Q: The target is a type II toxin-antitoxin system RelE/ParE family toxin from Hymenobacter, possibly just one domain of it. What surface does the 85-residue minibinder cover?

A: A patch of loops, strands and flanking helices, where lysines and arginines lie among leucines and aromatic side chains. The binder meets it mainly with its first and third helices. All structures and outcomes here are computed predictions, with no laboratory measurement behind them.

Q: The target sequence is: MVQIRWSRRIISEIHEAREYLQPFSPASAERLTSAVFAKGALLESQPLLGRIVPEAERPDVRELFYKKYRLIYRIVSETEILMLTLHPALRPLEPNSIFE

The starting binder is: NDEGESPQEWTRFEYRVTEIMLKIVLGSPEESERYARRLIKLMRKATKRERRYILESVEDYLADAKERRELLEELARIARELLAQ

In silico complex, binder last:
């Protein structure tokens, strides 16, 4: 019922993260793509699974975690979730940059 | 399912690992040691799935640390060369 949409930004970030990991761990690079998409699929039935992003201070902007990444998404409506960005946990998050 | 964790439980575990890793990487030397001991304690009680996740998470952060170390080493080399002029 809930449709998961993936922004162009997060698709690019997933690709970049995979390429970054490739020389260090090809296995982890391969698992990253499938793991991130699987997390998005979980949100179809559990849109509130992620915690509220502290920096955004909005109940509709939430995150899941995967290793060193924050997977940030927005609950657009009762029927739509938008996956926004795959953000390195070590990097400060500017709230306004989430929606770019 | 047979692996014992609901999505909620697994998500809480992933969050806990991220919190611990951030304390290790960003903390003072003393804080880093404290949280490293906490992670070791967690790993000793962990399932095989949890151990694999933690290992891969540590490897991801380690890759970042190695890249940053290499950048700092190069900067130090450049600074020394300039001081010798």
């Amino acid at each position: 019922m809930v449709q998961i949409r993936w922004s162009r930004r997060i698709i690019s970030e997933i690709h970049e993260a995979r390429e970054y990991l490739q020389p260090f761990s090809p296995a982890s690079a391969e698992r990253l793509t499938s793991a991130v998409f699987a997390k998005g699929a979980l949100l179809e039935s559990q849109p509130l699974l992620g915690r509220i992003v502290p920096e955004a201070e909005r109940p509709d902007v939430r995150e899941l975690f995967y290793k060193k990444y924050r997977l940030i998404y927005r609950i657009v409506s009762e029927t739509e979730i938008l996956m926004l960005t795959l953000h390195p946990a070590l990097r400060p998050l500017e709230p306004n940059s989430i929606f770019e | 399912n047979d692996e014992g964790e609901s999505p909620q439980e697994w998500t809480r575990f992933e969050y806990r690992v991220t919190e611990i890793m951030l304390k290790i990487v960003l903390g003072s030397p003393e804080e880093s040691e404290r949280y490293a001991r906490r992670l070791i304690k967690l790993m000793r009680k962990a399932t095989k799935r949890e151990r694999r996740y933690i290992l891969e998470s540590v490897e991801d952060y380690l890759a970042d640390a190695k890249e940053r170390r290499e950048l700092l080493e190069e900067l130090a080399r450049i600074a020394r060369e300039l001081l010798a002029q």

Each mutant carries one swap in the template, the best binder so far. What does L26Y do, in the first helix, where Leu26 rests against the target's Leu90?

A: It is predicted to impair binding. Tyrosine still touches Leu90, so the contacts leave the loss unexplained, though a broad, polar-tipped ring may fit there less well.

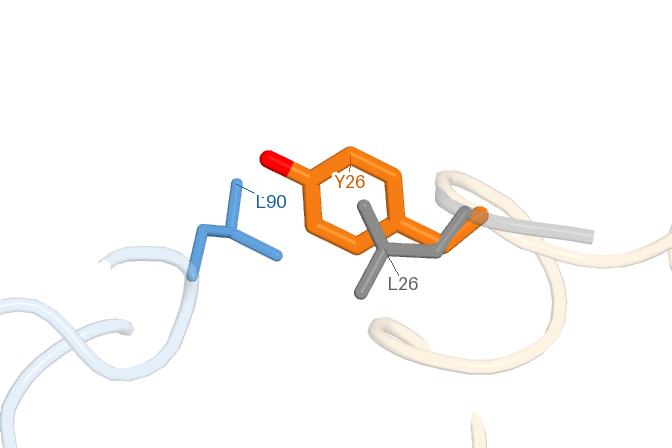
L26Y beside the target's Leu90, with the old side chain gray, the new one orange and target residues blue. Each close-up shows one of several predicted models, with close polar atoms joined by dashes; only those that persist from model to model count as bonds in the text.

Q: In the third helix, Asp60 lies against the target's Lys67 and Lys68. What about D60Y?

A: The modelled interface deteriorates sharply, and no reliable pose emerges. Putting a bulky, neutral ring in place of a small acid may crowd the lysines while removing a favorable charge.

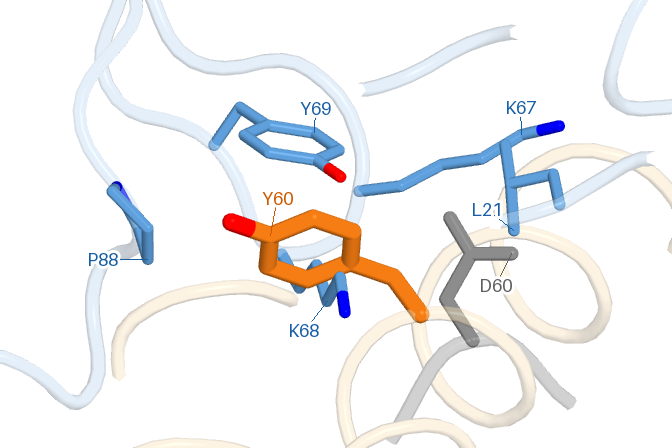
D60Y laid onto the template's pose, with the target's Leu21, Lys67, Lys68, Tyr69 and Pro88.

Q: Gln8, early in the first helix, hydrogen-bonds to the target's Gln46 and touches its Leu49. How does Q8E fare?

A: It is predicted to be harmless, though no real gain, so the template stays. Glutamate, similar in shape, keeps the Leu49 contact but loses the hydrogen bond, which apparently matters little.

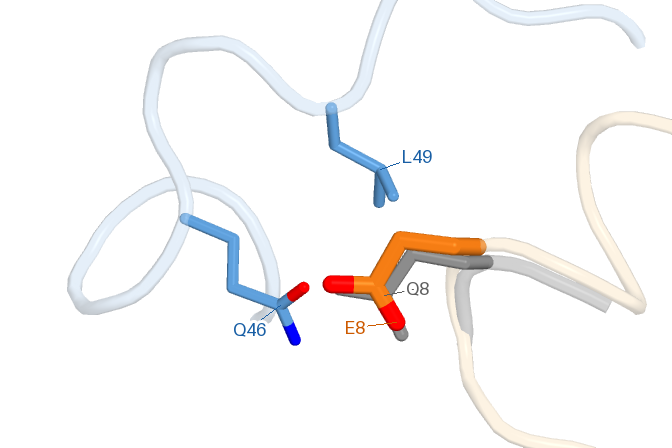
Q8E with the target's Gln46 and Leu49.

Q: Along that helix, Tyr15 hydrogen-bonds to the target's Arg51 and lies against both Arg51 and Phe65. And Y15V?

A: That mutant is predicted to bind more weakly. Valine retains only Phe65, and although the binder's Glu19 forms a salt bridge with Arg51, this seems not to replace tyrosine's long ring and hydroxyl.

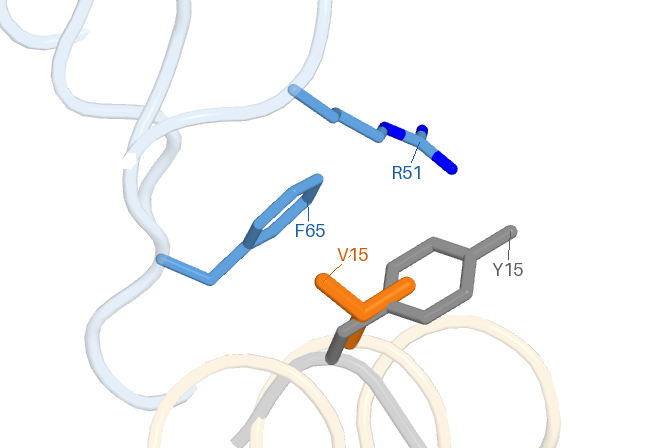
Y15V with the target's Arg51 and Phe65.

Q: Tyr61, in the third helix, touches the target's Lys68 and Leu90. What follows from Y61H?

A: The swap is predicted to diminish binding. Histidine stays against Lys68 but leaves Leu90. Its smaller, more polar ring probably cannot cover both partners.

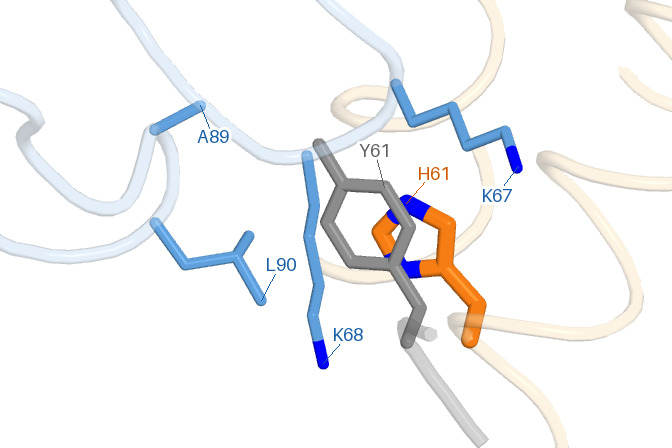
Y61H with the target's Lys67, Lys68, Ala89 and Leu90.

Q: One turn earlier, Ser57 sits against the target's Lys67. What happens with S57I?

A: It is predicted to be harmful. Isoleucine still meets Lys67, but the binder's Thr18 loses touch with the target's Phe65. The branched side chain may need more room than exists, nudging the neighboring helix.

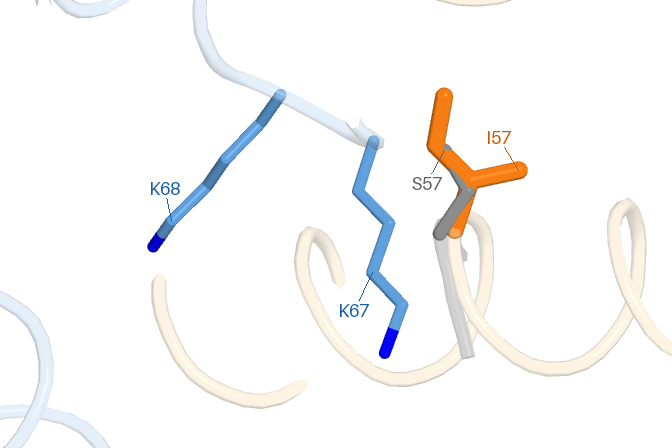
S57I with the target's Lys67 and Lys68.

Q: Next door, Glu56 forms salt bridges with the target's Arg31 and Lys67, and also lies along Lys67. How about E56D?

A: The modelled interface improves greatly, and this mutant becomes the template. Aspartate keeps the Arg31 bridge and the packing against Lys67, though not the bridge to it. The binder's Tyr61 now reaches Lys67 too, while its Glu67 lets go of the target's Tyr20. These contacts do not readily explain so large a gain. Perhaps a shorter acid lets the helix settle better while holding Arg31.

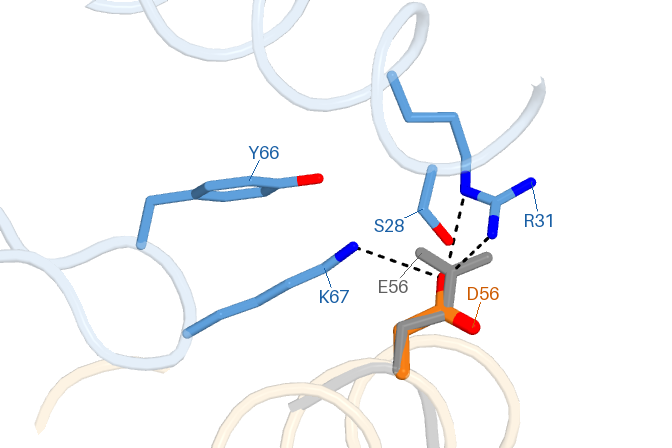
E56D with the target's Ser28, Arg31, Tyr66 and Lys67.

Q: The new Asp56 pairs with the target's Arg31 and touches its Lys67. What does D56W do?

A: It is predicted to impair binding severely. Tryptophan touches Lys67 but cannot form the salt bridge, and the binder's Thr18 and Tyr53 both lose hydrogen bonds to that lysine's backbone. New contacts from the binder's Asp60 and Asp64 do not compensate. This site appears to favor a compact acid.

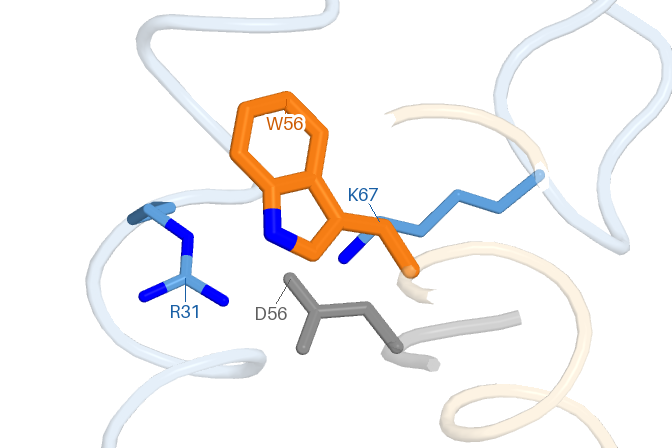
D56W with the target's Arg31 and Lys67.

Q: Late in the third helix, Asp64 hydrogen-bonds to the target's Tyr20 and forms a salt bridge with its Lys68. What of D64Y?

A: Weaker binding is predicted. Tyrosine lies against Lys68 but makes neither polar link, which suggests that simply touching the lysine is not enough.

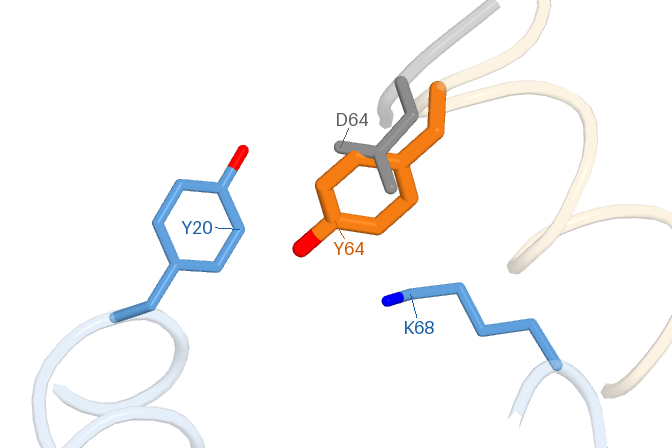
D64Y with the target's Tyr20 and Lys68.

Q: Back at Leu26, against the target's Leu90, how does L26V fare?

A: It is predicted to diminish binding greatly. Valine hardly reaches Leu90. The binder's Tyr61 also leaves the target's Lys67, and the binder's Arg52 comes near the like-charged Arg31 of the target. With tyrosine also a loss, leucine's particular length and shape seem to suit this spot.

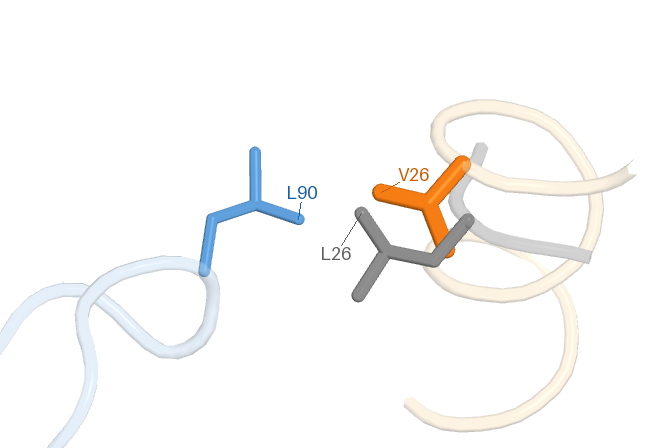
L26V with the target's Leu90.

Q: A turn earlier, Leu22 nestles against the target's Ala89 and Leu90. What about L22F?

A: The modelled interface deteriorates badly. Phenylalanine keeps Leu90 but loses Ala89. Elsewhere, the binder's Pro7 parts from the target's Gln46, and its Thr18 and Tyr61 lose their links to the target's Lys67. The rigid ring may shift how the binder sits.

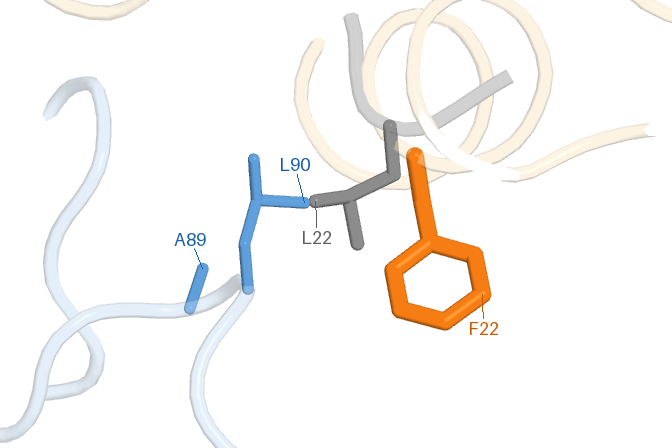
L22F with the target's Ala89 and Leu90.

Q: And L22E, replacing the same leucine against the target's Ala89 and Leu90?

A: This is predicted to be very harmful. Glutamate also holds only Leu90, and puts a charge beside nonpolar groups. The binder's Asp60 gains a salt bridge to the target's Lys67, evidently too little to compensate. Both replacements lose Ala89, so the site probably needs leucine's shape as well as its nonpolar character.

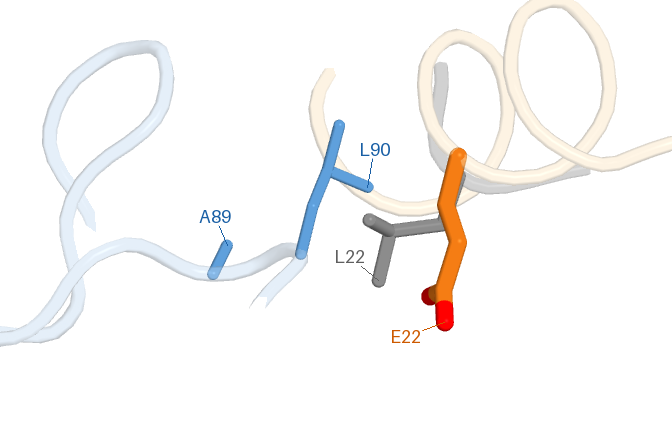
L22E with the target's Ala89 and Leu90.

Q: Returning to Asp64, with its hydrogen bond to the target's Tyr20 and salt bridge to Lys68, what does D64A do?

A: Alanine is predicted to impair binding. It touches Lys68 without either polar link, and a hydrogen bond to the target's Lys67 backbone passes from the binder's Thr18 to its Tyr61. Since small and large neutral residues both lose ground, the missing carboxylate is the likely cause.

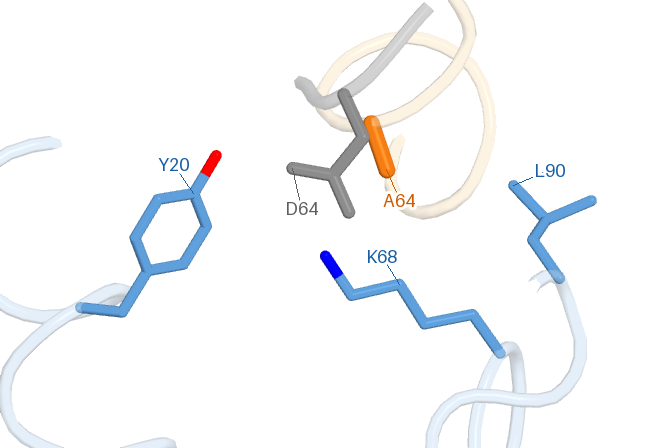
D64A with the target's Tyr20, Lys68 and Leu90.

Q: Asp60 still lies against the target's Lys67 and Lys68. How does D60E turn out?

A: It is predicted to boost binding, and joins E56D in the template. Glutamate touches the same lysines. The binder's Tyr61 trades the target's Lys67 for Ala89, its Ala63 comes to rest against the target's Tyr20, and its Thr18 loses the hydrogen bond to Lys67. The cause is uncertain, but unlike tyrosine, glutamate adds reach while staying flexible and negative, which may suit the lysines.

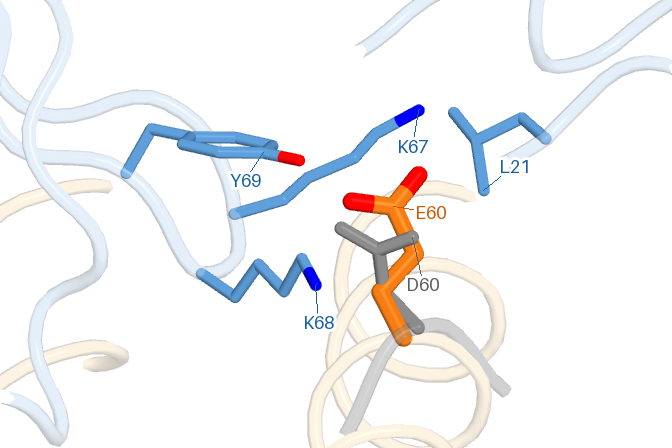
D60E with the target's Leu21, Lys67, Lys68 and Tyr69.

Q: In the first helix, Glu14 forms a salt bridge with the target's Lys39. What happens with E14L?

A: It is predicted to diminish binding drastically, leaving no dependable pose. Leucine cannot pair with the lysine's charge, so that bridge may help locate the helix.

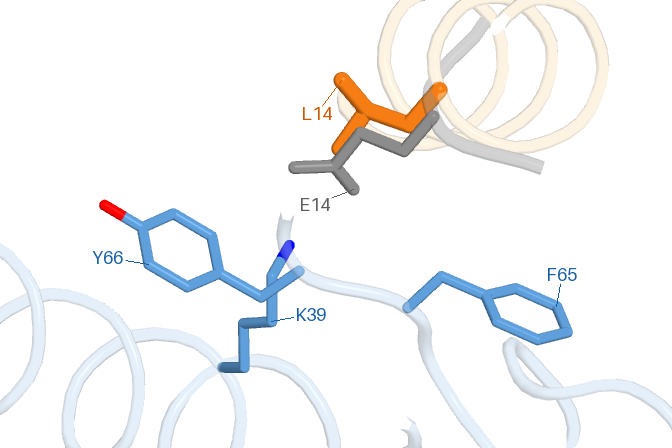
E14L laid onto the template's pose, with the target's Lys39, Phe65 and Tyr66.

Q: Glu19, in the same helix, has no consistent contact with the target. What about E19P?

A: The mutant is predicted to bind far more weakly. Proline touches the target's Phe65, and the binder's Glu14 and Tyr15 pick up contacts, but its Asp56 and Glu60 no longer lie against the target's Lys67, nor Glu60 against Lys68. Proline lacks the backbone hydrogen that a helix needs, so it may distort this one and unseat the third.

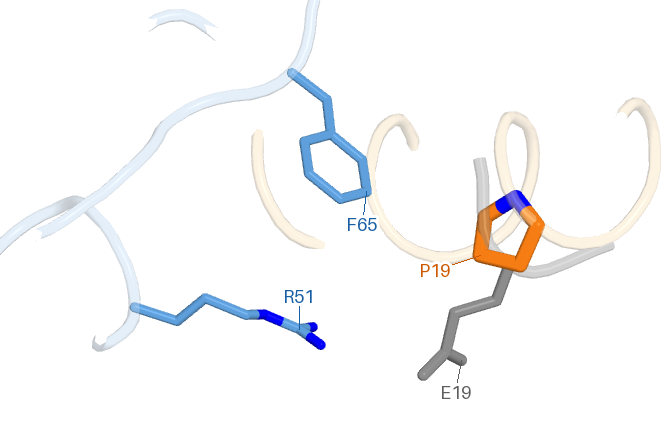
E19P with the target's Arg51 and Phe65.

Q: How does E14W fare, at the glutamate that pairs with the target's Lys39?

A: The modelled interface deteriorates greatly, and the binder adopts a different pose. Tryptophan lies against the target's Phe65, Lys68, Tyr69, Arg70 and Ala89, away from Lys39. As with leucine, removing the acid seems to cost the binder an anchor, which the new contacts do not replace.

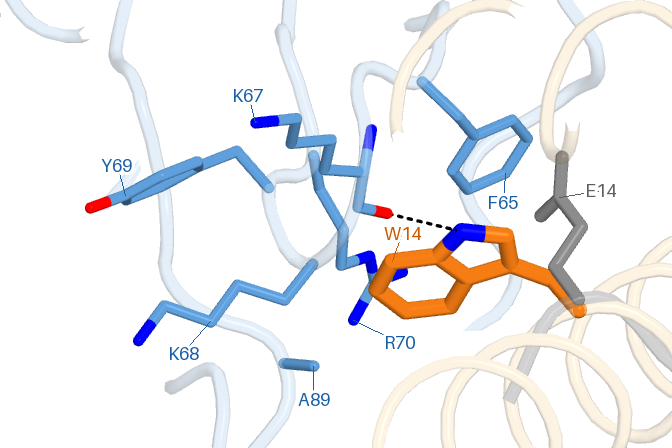
E14W with the template laid onto the new pose, showing the target's Phe65, Lys67, Lys68, Tyr69, Arg70 and Ala89.

Q: Which design comes out best overall?

A: The one carrying E56D and D60E. It is predicted to bind much more tightly than the starting binder, with a confidently modelled interface. Its sequence is: NDEGESPQEWTRFEYRVTEIMLKIVLGSPEESERYARRLIKLMRKATKRERRYILDSVEEYLADAKERRELLEELARIARELLAQ

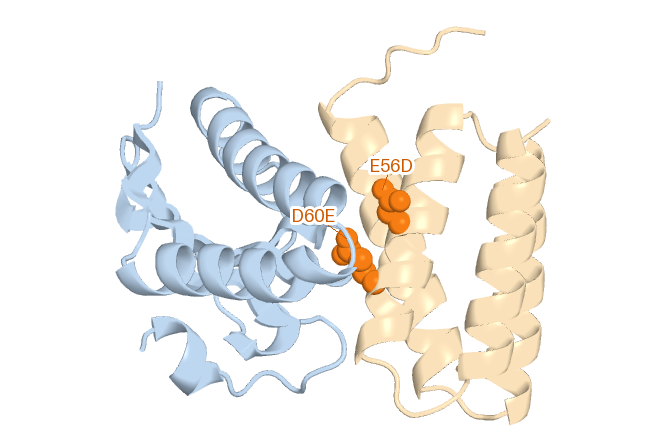
The whole final complex, with the target pale blue, the binder pale orange and the side chains changed by E56D and D60E as orange spheres.

Q: What does this target want from a binder?

A: The predictions favor acids of the right length facing its positive charges. In the best design, the binder's Asp56 bridges to the target's Arg31 and Lys67, Glu60 lies against Lys67 and Lys68, Asp64 pairs with Lys68, and Glu14 pairs with Lys39. Length is a local matter, with the shorter acid preferred at 56 and the longer at 60.

They also favor closely fitted nonpolar and aromatic side chains. The binder's Leu22, Leu26 and Tyr61 gather around the target's Leu90, while its Tyr15 spans the target's Arg51 and Phe65. A small residue seems to suit binder position 57, and position 8 accepts glutamine or glutamate.

The changes to avoid, on these predictions, are neutralizing those four acids, resizing the two leucines or adding charge at 22, shrinking the two tyrosines, adding bulk at 57, and putting proline in the middle of the first helix.